Interviewer: The target is coproporphyrinogen III oxidase from Fusobacterium.

Target sequence: MLKHDFGIIGEKKEVFLEDNLILYMIDSFEWIKTLSGLEENVEKYGLNYHGITYFKGESITKLKNIILHWINIFSLGEDVIELRGMYYINSGKHSYGKYKKKYLIESLEKLVILCEKAEKENKIIKHWGI

Starting binder: MSEEIYRMLIDEARKIGLPERHIEVLKRVVKRYGKEELEAMFDRIKSQGLSDEKALDFLVNSLANMEN

Structure prediction before any mutation:
């Protein structure tokens, strides 16, 4: 199953989130000012689904808070959560995945911890999409 | 002889029968990416365990949807 990587630049630890989970939340990431590059410092909003996204400073705090609210939302769900994924034009249908709620929340909690570390150490989070 | 990623994507789109309007979207979107970027996307999808065919199908659909 396809996953997105999040990590702190200069560190080896990575957090992986399911693509269906990213797609489910993706519109909420549009509220975050992000960077597409470090040297060119091109500012944008949201994730580069097919690319690299950088979060720094206040954008890390915003990401953390959005993920904390998603954790609360998913906590209201049943033990198994079905997430609608990418739309396949040829079939006219979305892909769907069924996930244990605990698994989804644990992955989001790992991302919160990553954000907290990056905030504390004034570092940059790199997202690598599909 | 290796095939260019652009041709592979368009050929896959025609093979799976995407409507012409979606193929035209795909053509525009792939021009926004360089050959190397598209190859990296394809390789990254495959590195997560998808066959060449499934990776092409995913990428074609993802890119063809970008202007909907």
């Amino acid at each position: 199953m396809l996953k997105h990587d999040f990590g702190i630049i200069g560190e080896k630890k990575e957090v992986f989130l399911e693509d269906n989970l990213i797609l489910y939340m993706i519109d909420s990431f549009e509220w975050i000012k992000t960077l597409s590059g470090l040297e060119e410092n091109v500012e944008k909003y949201g994730l580069n689904y097919h690319g690299i996204t950088y979060f720094k400073g206040e954008s890390i705090t915003k990401l953390k808070n959005i993920i904390l609210h998603w954790i609360n939302i998913f906590s209201l769900g049943e033990d198994v959560i079905e997430l609608r994924g990418m739309y396949y034009i040829n079939s006219g249908k979305h892909s769907y995945g069924k996930y244990k709620k605990k698994y989804l929340i644990e992955s989001l909690e790992k991302l919160v911890i990553l954000c907290e570390k990056a905030e504390k150490e004034n570092k940059i989070i790199k997202h690598w999409g599909i | 002889m290796s095939e260019e990623i652009y041709r592979m994507l368009i050929d896959e789109a025609r093979k799976i029968g995407l409507p012409e309007r979606h193929i035209e979207v795909l053509k525009r979107v792939v021009k926004r990416y360089g050959k190397e970027e598209l190859e990296a996307m394809f390789d990254r999808i495959k590195s997560q365990g998808l066959s060449d065919e499934k990776a092409l199908d995913f990428l074609v659909n993802s890119l063809a949807n970008m202007e909907n």

Designer: Every structure and binding outcome here is computed by a model, not measured.

Interviewer: The first trial is N61->Q. The binder's N61 rests against target Y88 and hydrogen-bonds to the I89 backbone. What happens?

Designer: The substitution is predicted to be neutral, so the starting design remains the current lead. The longer glutamine keeps those contacts, reaches target M86 and hydrogen-bonds to N90, without a clear benefit.

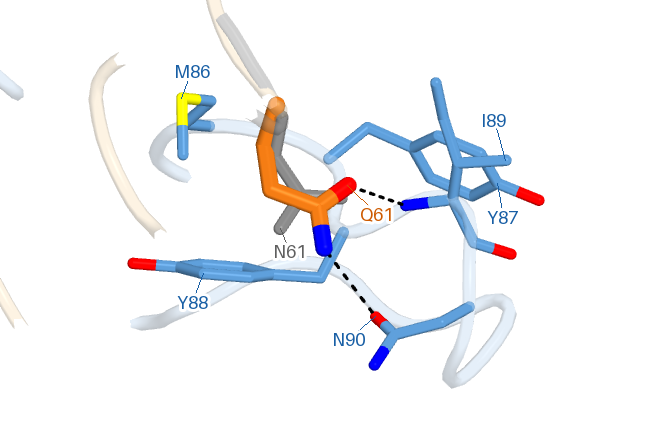
N61->Q beside target M86, Y88, I89 and N90, with the old side chain gray, the new one orange and target residues blue. In every panel, a dashed line is a polar contact in that particular model; the text follows the consensus of the predictions, so the two can differ.

Interviewer: What about I45->L + F58->Y + N61->Q? Binder I45 and F58 both touch target L2 and I130, and F58 also meets M86.

Designer: Computed binding goes up, and all three enter the current lead. L45 and Y58 preserve the hydrophobic contacts, while the tyrosine hydroxyl hydrogen-bonds to target D19 and Y49. Q61 behaves as before. Those new bonds plausibly help, but no substitution can claim the credit alone.

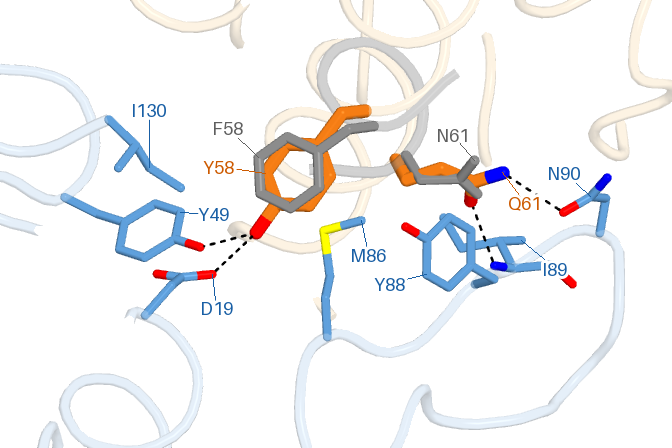
F58->Y and N61->Q among target D19, Y49, M86, Y88 and N90.

Interviewer: Binder M66 only grazes target H50. How does M66->F fare?

Designer: Computed binding holds steady, and methionine stays. The ring reaches target L23 and Y49, but that extra contact apparently adds little.

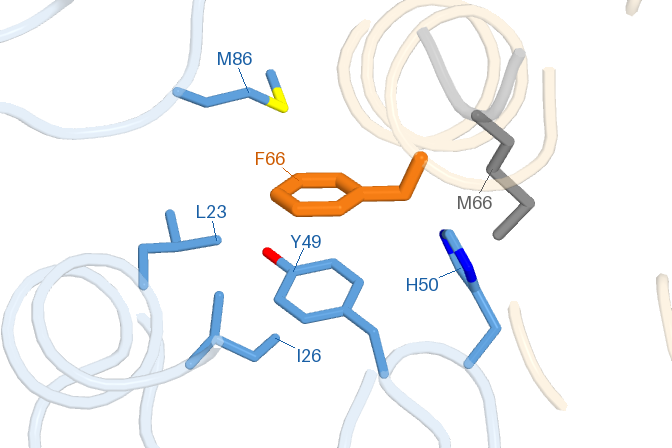
M66->F near target L23, Y49 and H50.

Interviewer: Next is M41->F + L59->S + Q61->M. Binder M41 leans on target H50, L59 brushes it, and Q61 bonds to I89 and N90.

Designer: The combination is predicted to be strongly deleterious, with no reliable binding arrangement. Methionine lacks glutamine's hydrogen-bonding amide, and serine may weaken the binder's core, but the effects cannot be separated.

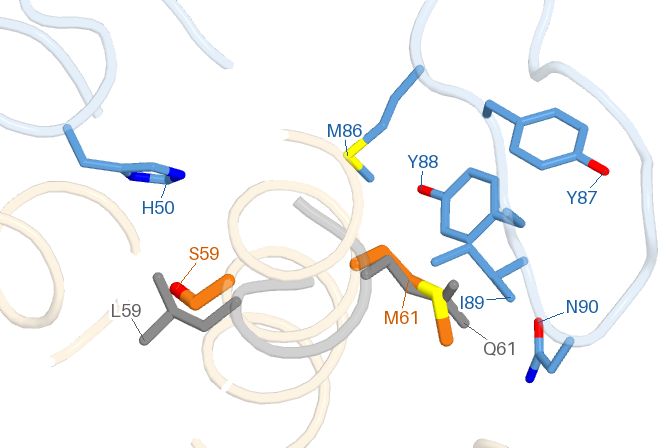
Q61->M and L59->S with target H50, Y88, I89 and N90.

Interviewer: And S62->Q? The binder's serine sits against target H50 and hydrogen-bonds to it.

Designer: Computed binding goes down sharply. Glutamine touches target Y49, H50 and M86, but its hydrogen bond goes to Y49 instead. The site probably suits a small side chain that can bond to H50. We keep serine.

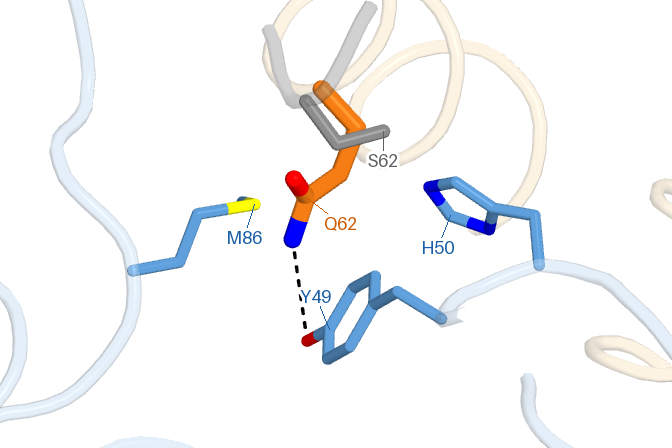
S62->Q beside target Y49, H50 and M86.

Interviewer: Binder Q48 lies against target L2 and hydrogen-bonds to the K3 backbone. What does Q48->H do?

Designer: It is predicted to bind about as tightly, so the current lead stands. Histidine preserves both interactions, its ring nitrogen presumably standing in for the amide.

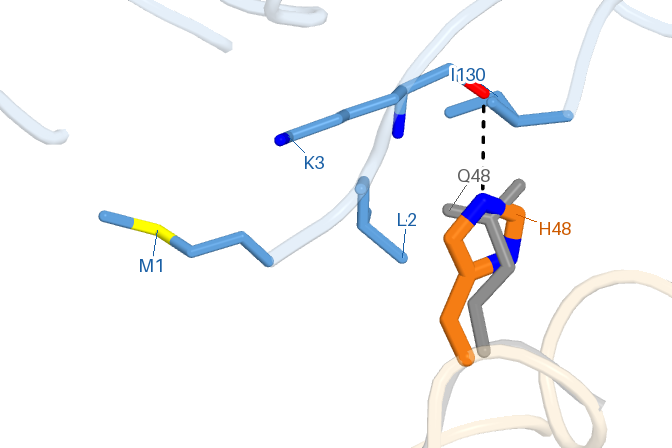
Q48->H beside target M1, L2, K3 and I130.

Interviewer: Consider R44->K + Y58->S + L59->K. Binder R44 forms a salt bridge with target D5 and bonds to the backbone of K3, W128 and G129. Y58 contacts L2, M86, I130, D19 and Y49, while L59 skims H50.

Designer: This variant is predicted to bind far more weakly, and its placement is uncertain. Lysine keeps the charge at 44 but cannot reproduce arginine's spread of hydrogen bonds, and serine gives up the ring at 58. Either could matter, as could the charge at 59.

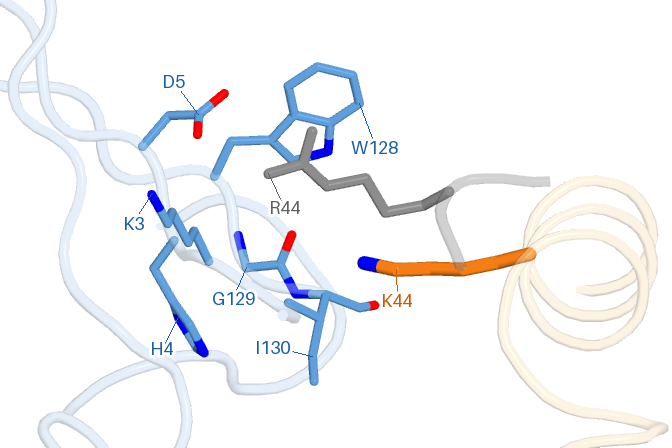
R44->K, overlaid on the current lead's pose, with target K3, D5, W128 and G129.

Interviewer: How about Q48->Y + S62->Q + A64->W? Binder Q48 bonds to target K3, S62 bonds to H50, and A64 hardly reaches I89.

Designer: Computed binding goes down steeply, and the model finds no convincing complex. S62->Q is already strongly unfavorable in the predictions, so this says little about the two aromatic substitutions.

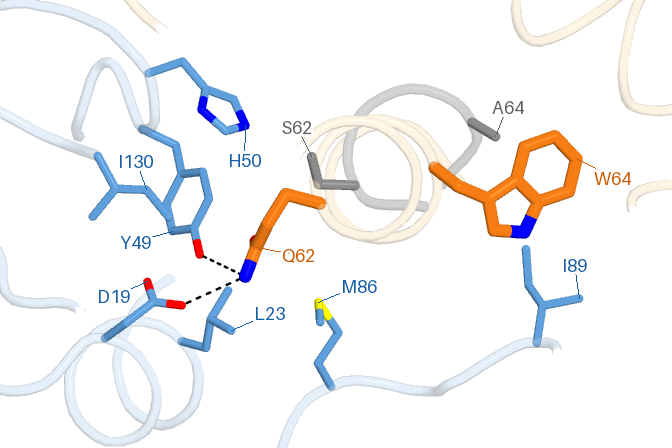
S62->Q and A64->W with target Y49, H50, M86 and I89.

Interviewer: What of Q48->V, again replacing the glutamine that meets target L2 and K3?

Designer: It is predicted to be highly deleterious. Valine still touches L2 but cannot hydrogen-bond to K3 through its side chain. Binder R44 also loses its bond to target W128, L45 its contact with I130, and L50 its contact with L2. Since histidine is tolerated, a polar group reaching K3 probably steadies this whole patch.

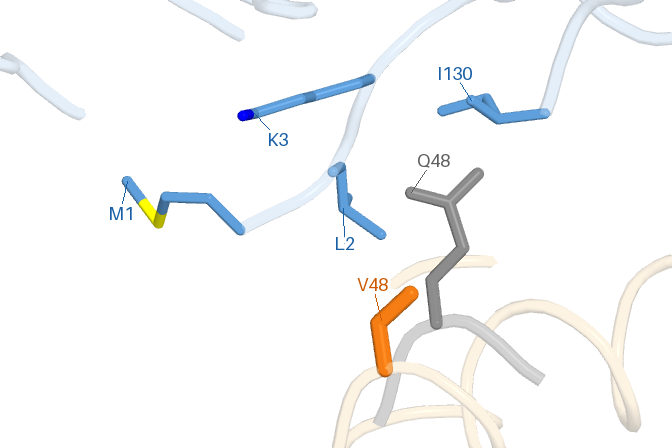
Q48->V near target L2, K3 and I130.

Interviewer: Binder E67 has no consistent contact with the target. What follows from E67->G?

Designer: The design is predicted to bind more tightly, and G67 joins the current lead. Glycine makes no lasting contact either, so the contacts do not explain the gain.

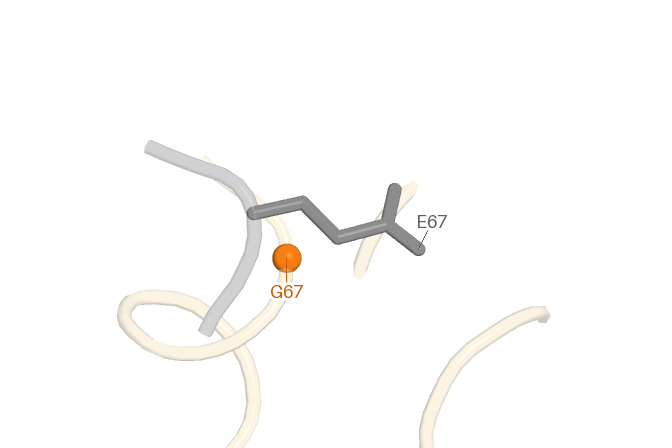
E67->G, with no target residue close enough to draw.

Interviewer: Now take L18->E + P19->N + Y58->F. Binder L18 touches target I89, P19 grazes it, and Y58 hydrogen-bonds to D19 and Y49.

Designer: Computed binding goes down, and we carry none forward. F58 retains the hydrophobic contacts but loses the hydroxyl's bonds. E18 still meets target I89, whereas binder N19 and N65 lose touch with it, and binder I16 loses its backbone bond to target N90. This fits a useful hydroxyl at 58, though the loop substitutions could also be responsible.

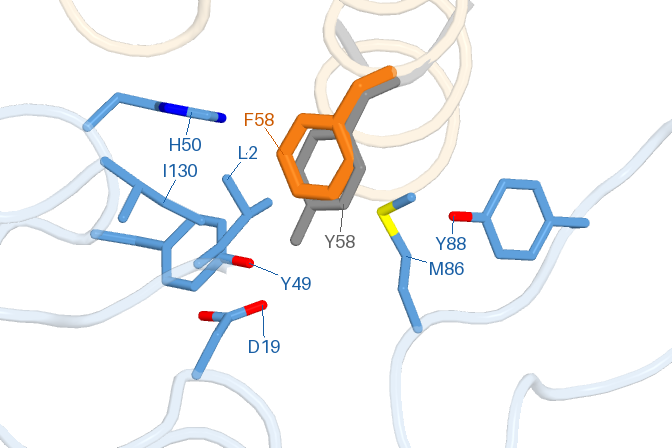
Y58->F among target L2, D19, Y49, M86 and I130.

Interviewer: And L18->F + M41->A + D57->Y? In the binder, L18 meets target I89, M41 meets H50, and D57 just brushes Y88.

Designer: Much weaker binding is predicted, without a dependable docking position. Alanine may leave a gap beside H50, or the new rings may crowd the interface, but the cause is unresolved.

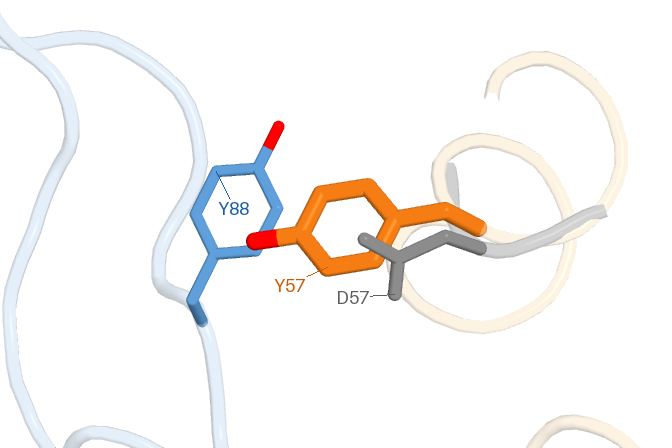
D57->Y, overlaid on the current lead's pose, beside target Y88.

Interviewer: Then comes R44->Y + Q61->K + N65->E. Binder R44 pairs with target D5, Q61 bonds to I89 and N90, and N65 bonds to the Y87 backbone.

Designer: Computed binding goes down drastically, leaving no trustworthy pose. Tyrosine cannot form the salt bridge, and both neutral amides become charged groups. Disturbing both polar patches is a likely cause, although no single substitution can be blamed.

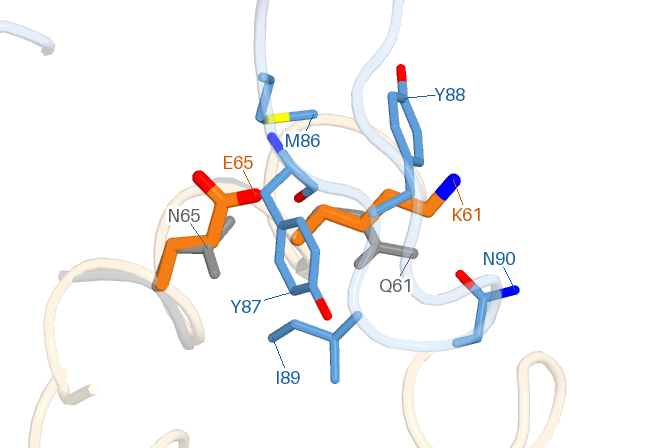
Q61->K and N65->E, overlaid on the current lead's pose, with target Y87, I89 and N90.

Interviewer: Binder H22 rests on target I89. What does H22->V change?

Designer: The predicted effect is neutral, and histidine stays. Valine also touches I89, suggesting that a ring is unnecessary, though binder I16 loses its backbone bond to target N90.

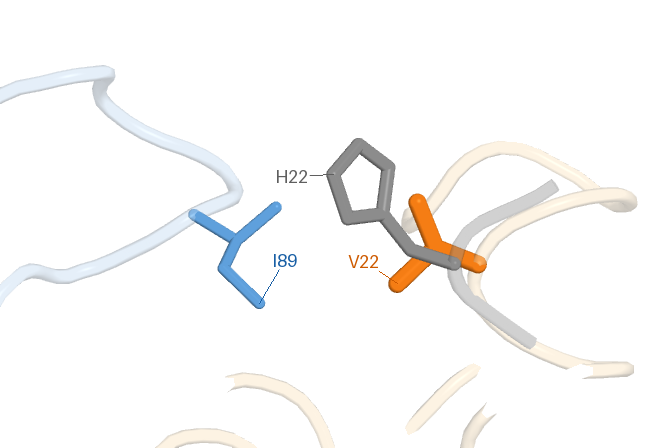
H22->V next to target I89.

Interviewer: And H22->Q, at that same contact with target I89?

Designer: That is predicted to be beneficial, so Q22 enters the current lead. Glutamine keeps the I89 contact, and elsewhere binder R44 regains a bond to the target K3 backbone that had lapsed along the way. The local contacts offer no clear reason for the improvement.

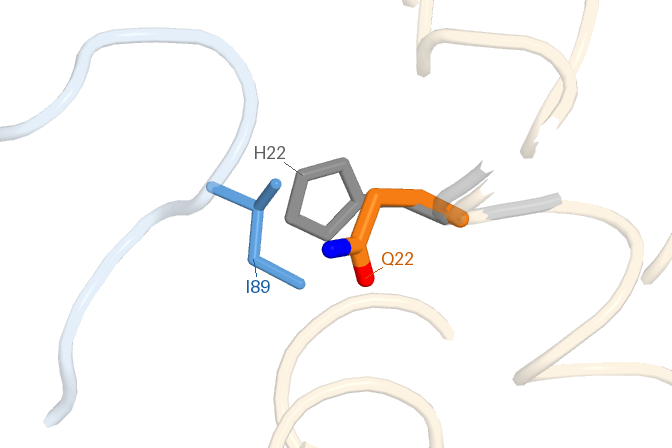
H22->Q next to target I89.

Interviewer: Binder I16 touches target N90 and bonds to it through its own backbone. How does I16->V do?

Designer: Computed binding is essentially unchanged, so we retain isoleucine. Both interactions persist, as is reasonable for a similar side chain on the same backbone.

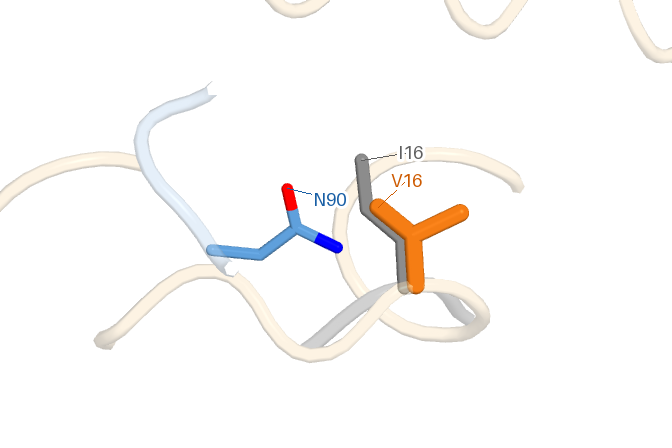
I16->V next to target N90.

Interviewer: Which design comes out best overall?

Designer: The one carrying H22->Q + I45->L + F58->Y + N61->Q + E67->G. It is predicted to bind far more tightly than the start, with a confidently modelled interface.

Final binder: MSEEIYRMLIDEARKIGLPERQIEVLKRVVKRYGKEELEAMFDRLKSQGLSDEKALDYLVQSLANMGN

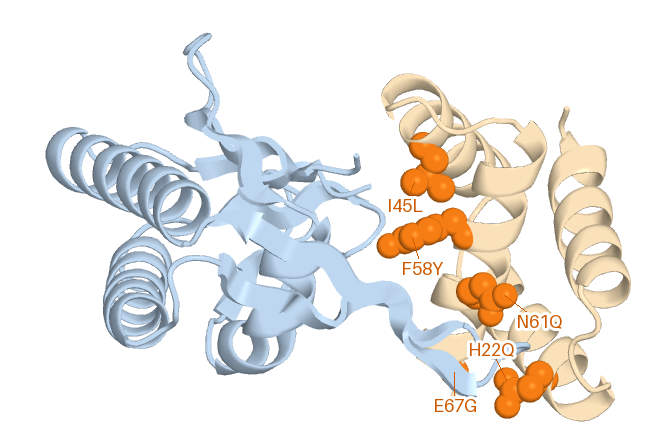
The whole final complex, with the target pale blue, the binder pale orange and side chains that differ from the start as orange spheres.

Interviewer: What does this target want from a binder?

Designer: The predictions favor hydrophobic contact surrounded by well-placed hydrogen bonds. Binder L45, L50 and Y58 cover target L2, with Y58 also meeting M86 and I130 and offering its hydroxyl to D19 and Y49. Arginine at binder position 44 engages target D5 and nearby backbone, while 48 suits glutamine or histidine reaching K3. Target H50 is met by binder M41 and the small, polar S62. Along target Y87 to N90, the favored design has neutral amides at 61 and 65 and glutamine at 22.

The clearest things to avoid are valine at 48 and glutamine at 62. Replacing binder M41, R44 or Y58 also looks risky, though that evidence comes only from combined substitutions. Extra contact alone, as with phenylalanine at 66, need not raise predicted binding.